User: The target is a DUF3368 domain-containing protein from unclassified Acidobacteriota.

Target sequence: MSIVVSDTSPIRAFHFLRQISLLQRLFGAVIIPPAVANELIHPAHPFEPLDLSVIPFVEVRAPHDQQRVAHYANSLDIGEAEAITLAAELGALLLIDEIDGRAAAAAAGIPFVGVLGVLARAKREHLIDEVRPLIDRLRTELRFRIAEKLYKEFLEANGEKV

Starting nanobody, numbered sequentially along the chain: QVQLQESGGGLVQPGGSLRLSCSASGSSISGYFMGWYRQALGKQRELVANIFLNGITAYIDSVKGRFTISRDNAKNMVYLQMNSLKPEDTAVYFCNALVVRRGRVDSIEDYWGQGTQVTVSS

A model of the two together, with the target as the first chain:
Amino acid sequence: MSIVVSDTSPIRAFHFLRQISLLQRLFGAVIIPPAVANELIHPAHPFEPLDLSVIPFVEVRAPHDQQRVAHYANSLDIGEAEAITLAAELGALLLIDEIDGRAAAAAAGIPFVGVLGVLARAKREHLIDEVRPLIDRLRTELRFRIAEKLYKEFLEANGEKV
Amino acid sequence: QVQLQESGGGLVQPGGSLRLSCSASGSSISGYFMGWYRQALGKQRELVANIFLNGITAYIDSVKGRFTISRDNAKNMVYLQMNSLKPEDTAVYFCNALVVRRGRVDSIEDYWGQGTQVTVSS
């Protein structure tokens, strides 16, 4: 069970799916920086506030290297900038789906994974029976962009029919 | 697949030192993010130290300045030098290897050793 730092959208996605407990079961503790916590508690429209007391396994922890945060914040959202910096400080796996944030994590040598990778792992660990109902709800209800080719490949990789 | 085997645990007096070793086989560790975790009796497993592909290291606050993680990719080894040991360092110590493989779908692969007992007896 590896230590994990998460950006905002993976937390929001798993909360929407009513599968937030998968993060605890797979990773134990999940760490989020203050900017991510603020975005969850005080979201921009149309997202609803998330009460962090319903996810007590999530720890809020500030990165120490504020110069590095400022460097990333020149091109990334503050939540992503803090998450990448914190993951580097902790040697953590980063949960992130945004393309520019993923590119910055890659350049920094930080391991990262998105929501689909977490779902696939959860099925492999027998924590869920099927990935299809979950990915379908993400696509239709949360505007989670998944190209049709990736959708088919994801189902096939997990042994599920389209 | 990588298989991990820890060694170097044992009984030590407070203030003593131990060096833990993690021997990897089956694959080179050069592509893996390596770490040490520990689990005290009746507690959850917790991070101790990580080392990145580029050699950057990270530590939890309680071990900073006392513990040093290192890797030798040529020997397929990871080490944890533990100095100034305290009774609260008593735990089973586990080596961890992590990689996220890029493919059709990103997949998380992590591997764990069997653990080695460290006991700091006062």

Advisor: All structures and changes in binding discussed here are computed predictions, unconfirmed by measurement.

User: How should a nanobody mutant with phenylalanine 52 to tyrosine and alanine 58 to histidine rank against the starting design?

Advisor: Below it in predicted binding. In CDR2, Tyr52 keeps the contact with target Gly91 and adds a hydrogen bond to the Ala87 backbone. Ala58 only grazes target Leu90, whereas His58 lies against Glu89 and Gly91 and bonds to the Ala88 and Glu89 backbones. Binder Val100 loses target Val113. The new bonds may not repay the cost of burying polar groups, and the starting design remains the current lead.

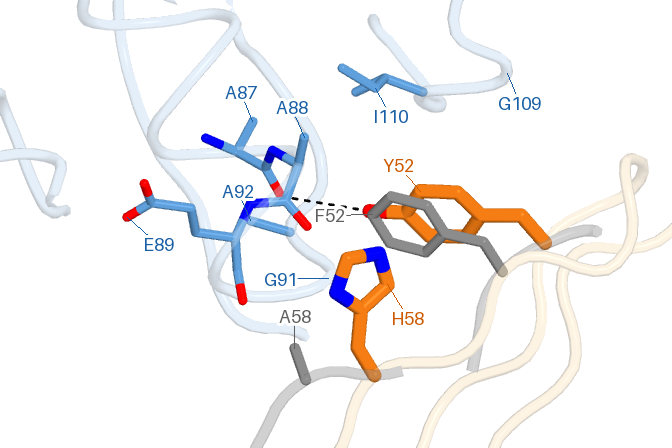
Phenylalanine 52 to tyrosine and alanine 58 to histidine near target Ala87, Glu89 and Gly91, with old side chains gray, new ones orange and target residues blue. Dashes in these pictures mark polar contacts in a single prediction; the text follows the consensus of the predictions, so the two can differ.

User: What is the expected outcome of valine 100 to isoleucine?

Advisor: Binding is likely comparable to the current lead's. This CDR3 residue trades target Phe112 and Val113 for Leu93, apparently an even exchange of hydrophobic contacts. Valine stays.

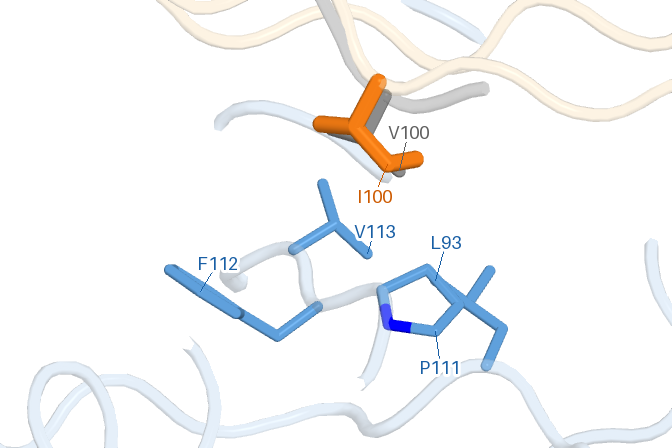
Valine 100 to isoleucine, with target Leu93, Phe112 and Val113.

User: Suppose someone swaps phenylalanine 33 to tyrosine and arginine 104 to leucine. Is that an upgrade?

Advisor: No, the prediction is more of a wash. Either ring at CDR1 position 33 rests on target Pro111. In CDR3, Leu104 keeps arginine's contact with target Glu153 and adds Lys149 and Leu150, while binder Val100 loses target Val113. Neither replacement is kept.

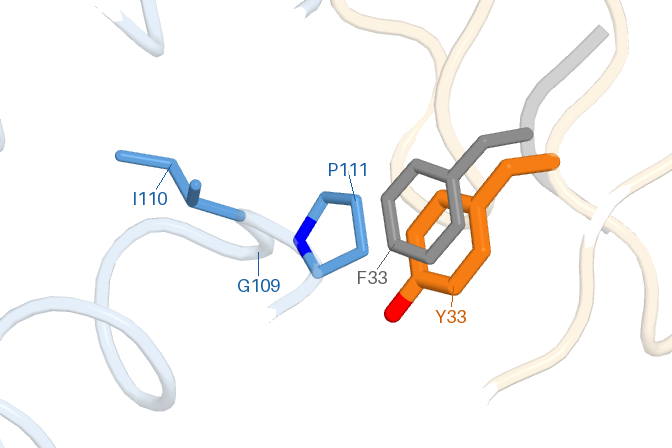
Phenylalanine 33 to tyrosine, with target Gly109, Ile110 and Pro111.

User: What do arginine 102 to glutamine and arginine 104 to proline together do to affinity?

Advisor: They are predicted to raise it. The binder's Arg102 sits near the target's own Arg102, pairing two positive charges. Neutral glutamine still touches target Phe112 and hydrogen-bonds to its backbone, plausibly without that repulsion. Pro104 only brushes target Leu150 and Glu153, but may stiffen CDR3. Binder Asp106 gains a bond to the target's Gly114 backbone, while binder Val100 loses target Val113. The credit cannot be divided, and both replacements enter the current lead.

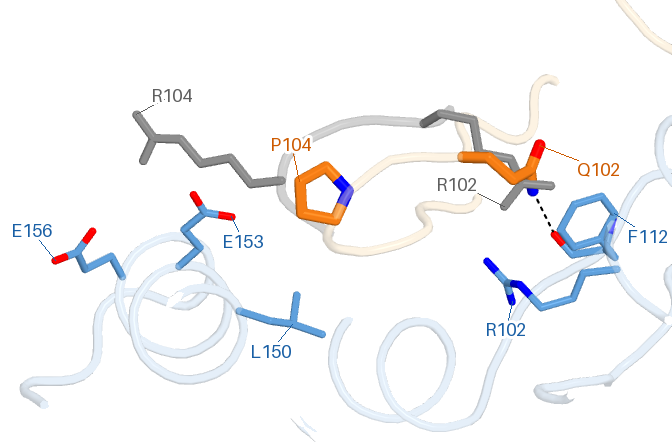
Arginine 102 to glutamine and arginine 104 to proline, with target Arg102, Phe112, Leu150 and Glu153.

User: Is leucine 98 to asparagine worth pursuing?

Advisor: No, it is predicted to bind far worse. Leu98 in CDR3 makes only glancing contact with target Ser2 and Pro111, which hardly explains so large a loss. The mutant cannot be placed reliably on the target; perhaps the hydrophobic leucine supports the loop's shape.

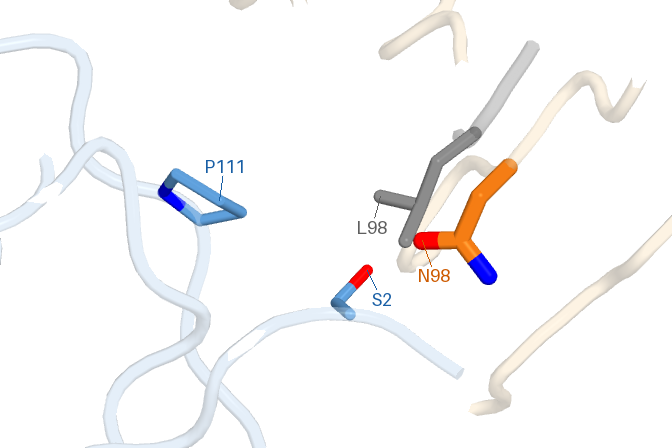
Leucine 98 to asparagine, with target Ser2 and Pro111.

User: Could aspartate 110 to proline weaken the interaction?

Advisor: Unlikely; it is expected to stay similar. Asp110 in CDR3 forms a salt bridge with target Arg121, whereas proline merely skims Arg121, Arg124 and Glu125. That bridge seems dispensable, but the current lead is unchanged.

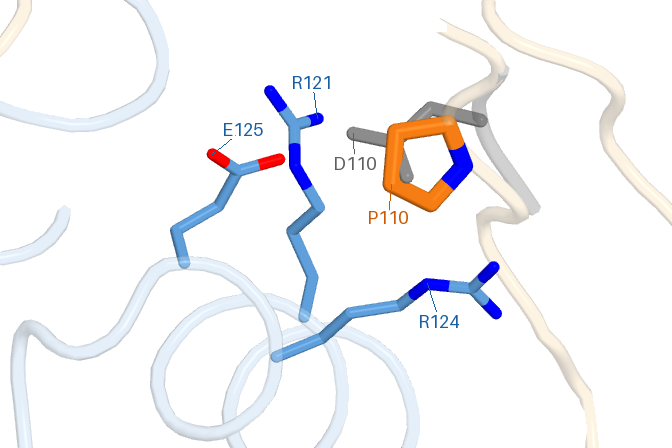
Aspartate 110 to proline near target Arg121, Arg124 and Glu125, with the old binder laid onto the new pose.

User: Where does isoleucine 108 to aspartate rank against the current lead?

Advisor: Below it in computed binding. Ile108 in CDR3 nestles against target Phe27, Leu93 and Val113. Aspartate keeps only Val113 of these, and exchanges a backbone hydrogen bond with target Arg121 for a salt bridge. Although binder Phe52 also gains target Ala88, a charge seems a poor substitute for covering this hydrophobic patch.

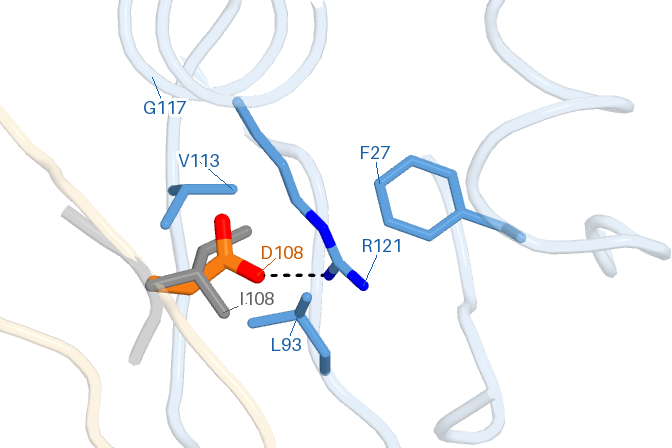
Isoleucine 108 to aspartate, with target Phe27, Leu93, Val113 and Arg121.

User: Give the expected outcome of alanine 58 to histidine combined with isoleucine 108 to aspartate.

Advisor: Binding is likely to be severely impaired. In the current lead, Ala58 sits against target Leu90 and Ile108 covers the hydrophobic patch; the mutant has no dependable modelled arrangement. Since Asp108 alone costs less, histidine appears to add harm, possibly through its bulk.

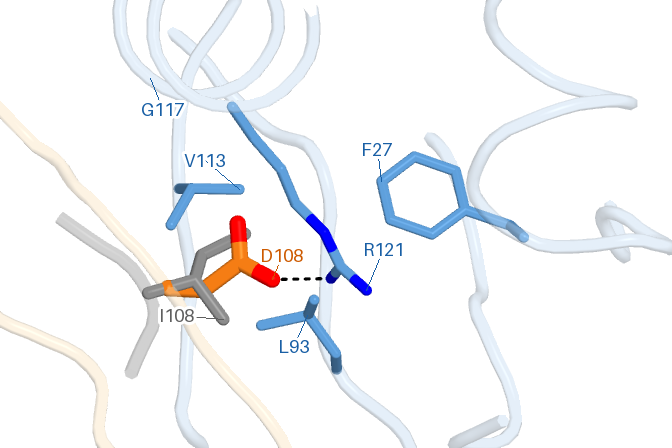
Isoleucine 108 to aspartate, one of the paired replacements, with target Phe27, Leu93 and Val113.

User: Would aspartate 106 to phenylalanine be an upgrade?

Advisor: No, a large predicted downgrade. Asp106 in CDR3 forms a salt bridge with target Arg102, touches Val113 and hydrogen-bonds to the Gly114 backbone. The mutant's placement is uncertain, but a bulky nonpolar ring can supply neither polar interaction, which probably explains the loss.

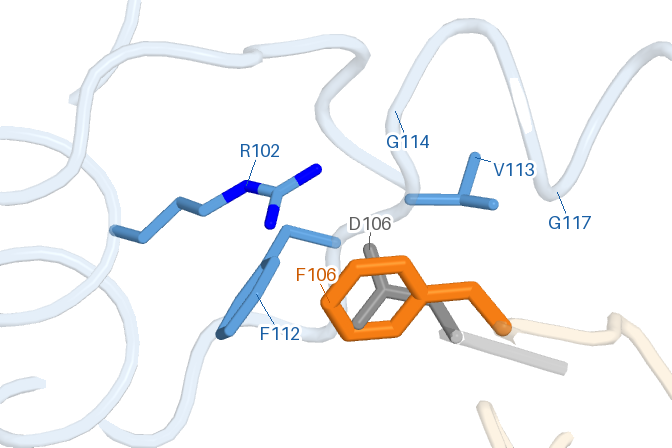
Aspartate 106 to phenylalanine, with target Arg102, Val113 and Gly114.

User: What happens to affinity with asparagine 50 to glycine and threonine 57 to phenylalanine?

Advisor: Predicted affinity falls sharply. In CDR2, Asn50 lies against target Gly91 and bonds to its backbone, while Thr57 has no lasting target contact. Glycine removes the bonding side chain and may loosen the strand, but no trustworthy complex emerges, and either replacement could be responsible.

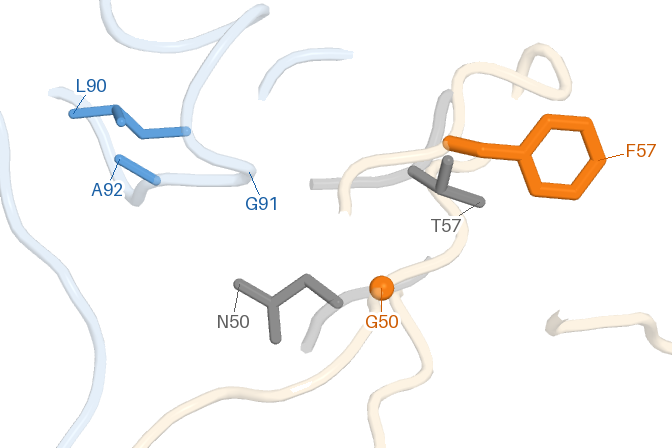
Asparagine 50 to glycine and threonine 57 to phenylalanine, with target Leu90, Gly91 and Ala92.

User: Is asparagine 50 to tyrosine worth following up?

Advisor: Not for binding, which is predicted to be about the same. Tyrosine leaves target Gly91 for Ile3, and the nanobody shifts: its Phe52, Ala58 and Asp110 gain contacts with target Ala92, Met1 and Arg121, respectively. These may offset the lost hydrogen bond. Asparagine stays.

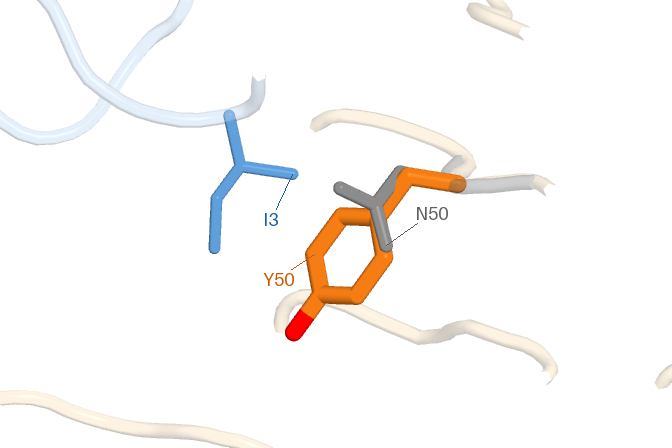
Asparagine 50 to tyrosine near target Ile3, with the old binder laid onto the new pose.

User: Could glutamine 102 to lysine weaken binding?

Advisor: Yes, it is predicted to. Lysine still touches target Phe112 but loses the bond to its backbone, and returns a positive charge to the neighborhood of target Arg102, where repulsion is plausible. Binder Asp106 also loses its hold on target Val113 and Gly114, although binder Val105 gains target Leu116.

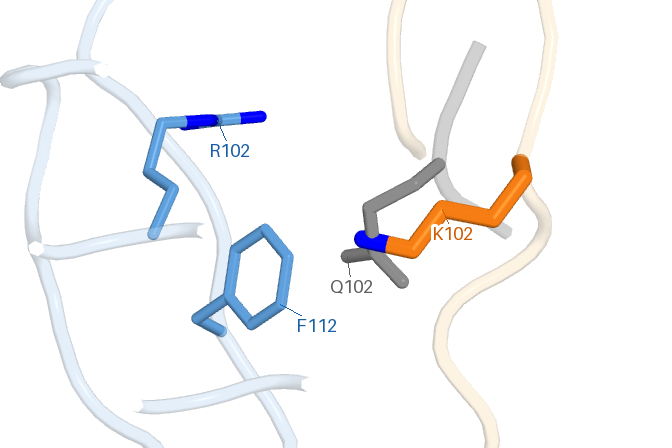
Glutamine 102 to lysine, with target Arg102 and Phe112.

User: How should aspartate 106 to glutamate be ranked?

Advisor: Above the current lead in predicted binding, so it takes over. Glutamate preserves the salt bridge to target Arg102 and the contacts with Val113 and Gly114, and its extra methylene apparently lets it bond to the Gly117 backbone too. Elsewhere, binder Tyr37 and Asn96 gain hydrogen bonds to the target's Ile3 backbone and Ser2, respectively, and binder Val100 regains target Val113.

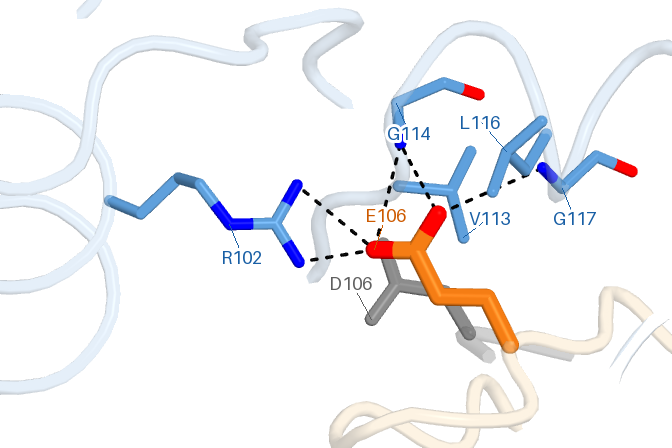
Aspartate 106 to glutamate, with target Arg102, Gly114 and Gly117.

User: What is expected of valine 100 to isoleucine in this background?

Advisor: Binding is likely impaired. Isoleucine keeps target Val113 but trades Pro111 for Leu93. Binder Tyr37 moves its bond from target Ile3 to Met1, binder Asn96 loses target Ser2, and binder Asn50 loses packing against target Gly91. A replacement tolerated earlier now seems to disturb the surrounding fit.

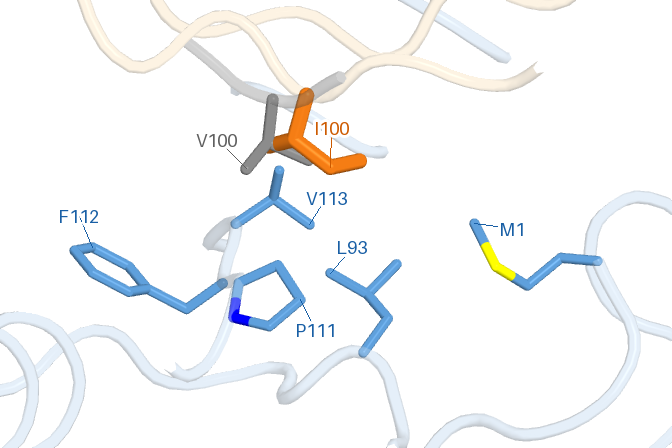
Valine 100 to isoleucine, with target Met1, Leu93, Pro111 and Val113.

User: Suppose it is valine 100 to leucine instead. Is that an upgrade?

Advisor: No, the prediction is a steep downgrade. Valine fits against target Pro111 and Val113, while the leucine mutant yields no convincing complex to inspect. Leucine is longer and branches farther from the backbone, so it may crowd the site or alter the loop.

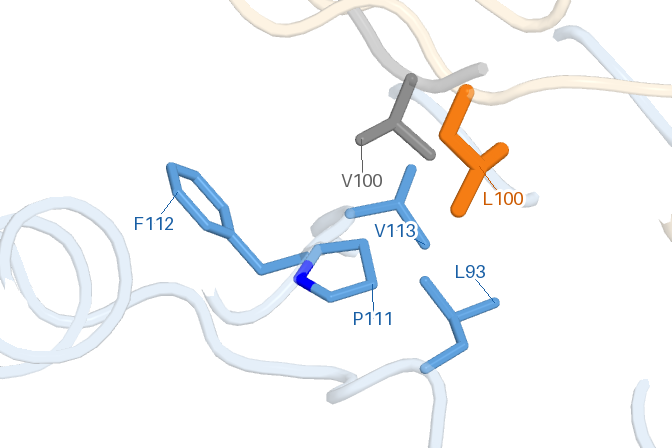
Valine 100 to leucine, with target Leu93, Pro111 and Val113.

User: What does isoleucine 56 to serine do to affinity?

Advisor: It greatly raises predicted affinity, and this mutant becomes the current lead. Neither residue at this CDR2 position touches the target consistently, so direct contacts do not explain the gain. Serine may suit an exposed site and let the loop settle: binder Asn50 gains a bond to the target's Leu90 backbone, and binder Phe52 and Leu98 gain packing against target Gly109 and Ser2, respectively.

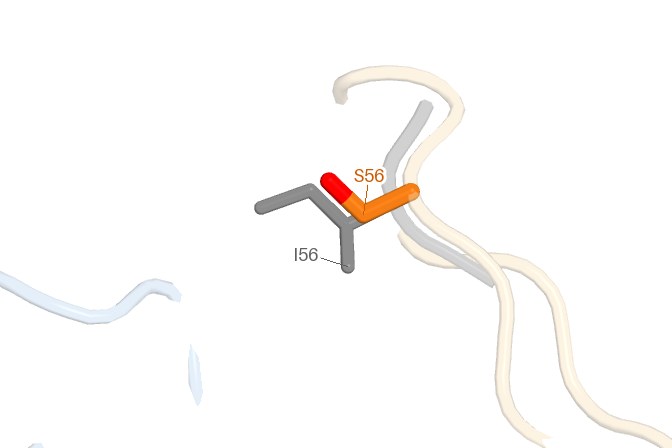
Isoleucine 56 to serine, with no target residue close enough to draw.

User: Is proline 104 to threonine worth pursuing?

Advisor: No, its modelled binding is far worse. Threonine rests against target Glu153, which proline only brushes, and binder Phe52 loses target Gly109. Such modest changes hardly account for the drop, suggesting that proline matters by restraining the CDR3 backbone.

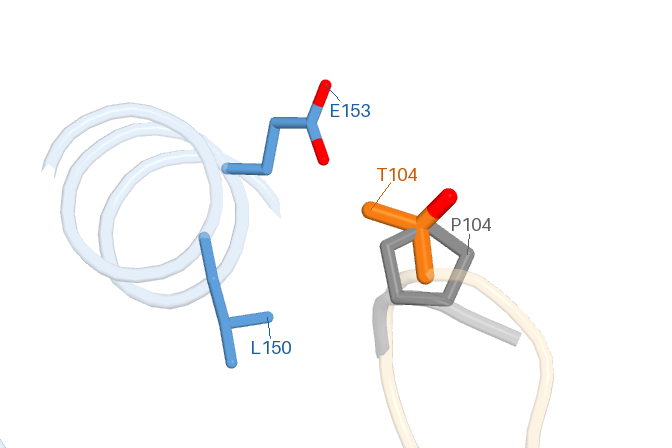
Proline 104 to threonine, with target Leu150 and Glu153.

User: Could serine 107 to proline weaken the interaction?

Advisor: Yes, it is expected to weaken it greatly. Serine lightly touches target Val113, and proline lightly touches Arg124. Elsewhere, binder Phe33, Val100 and Val105 gain contacts, but Ala58, Leu98 and Gln102 lose theirs with target Leu90, Ser2 and Arg102, respectively. Proline may force an unsuitable bend on CDR3 between Glu106 and Ile108.

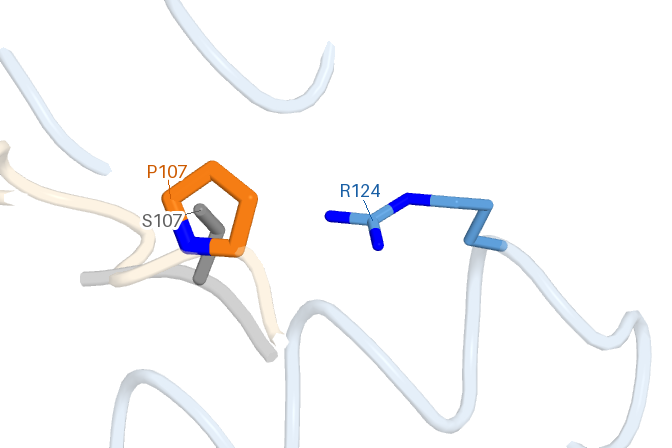
Serine 107 to proline, with target Arg124.

User: Which design is best overall?

Advisor: The one combining isoleucine 56 to serine, arginine 102 to glutamine, arginine 104 to proline and aspartate 106 to glutamate. It is predicted to bind far better than the starting design, with a confidently modelled interface.

Its sequence: QVQLQESGGGLVQPGGSLRLSCSASGSSISGYFMGWYRQALGKQRELVANIFLNGSTAYIDSVKGRFTISRDNAKNMVYLQMNSLKPEDTAVYFCNALVVRQGPVESIEDYWGQGTQVTVSS

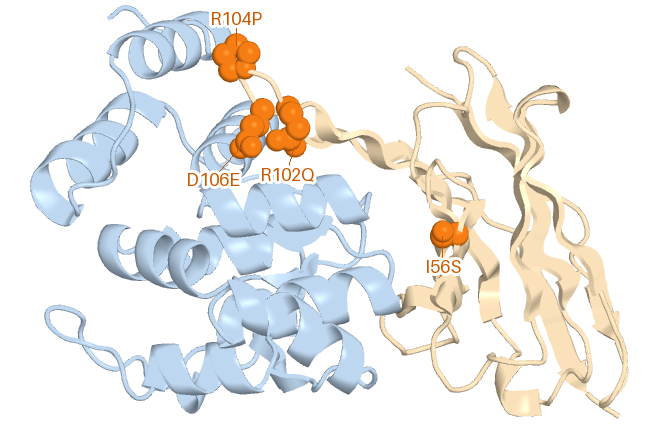
The whole final complex, with the target pale blue, the binder pale orange and side chains that differ from the start as orange spheres.

User: What does this target want from a binder?

Advisor: The predictions favor a CDR3 that complements target Arg102 and the exposed backbone nearby. That means an acid at binder position 106, preferably glutamate, and a neutral hydrogen-bonding residue such as glutamine at 102. They also favor hydrophobic Ile108 against target Leu93 and Val113, and Leu98 and compact Val100 against target Pro111.

In CDR2, Asn50, Phe52 and small Ala58 cover the region around target Leu90 and Gly91, though tyrosine is tolerated at 50. Binder Ser56 and Pro104 are favored despite little direct contact, perhaps through loop shape.

On the binder, the predictions argue against positive charge at 102, an aromatic ring at 106, asparagine at 98, aspartate at 108, larger side chains at 100, threonine at 104, proline at 107 and probably histidine at 58. An added hydrogen bond or salt bridge is not enough by itself: the favored designs also preserve the packing around it.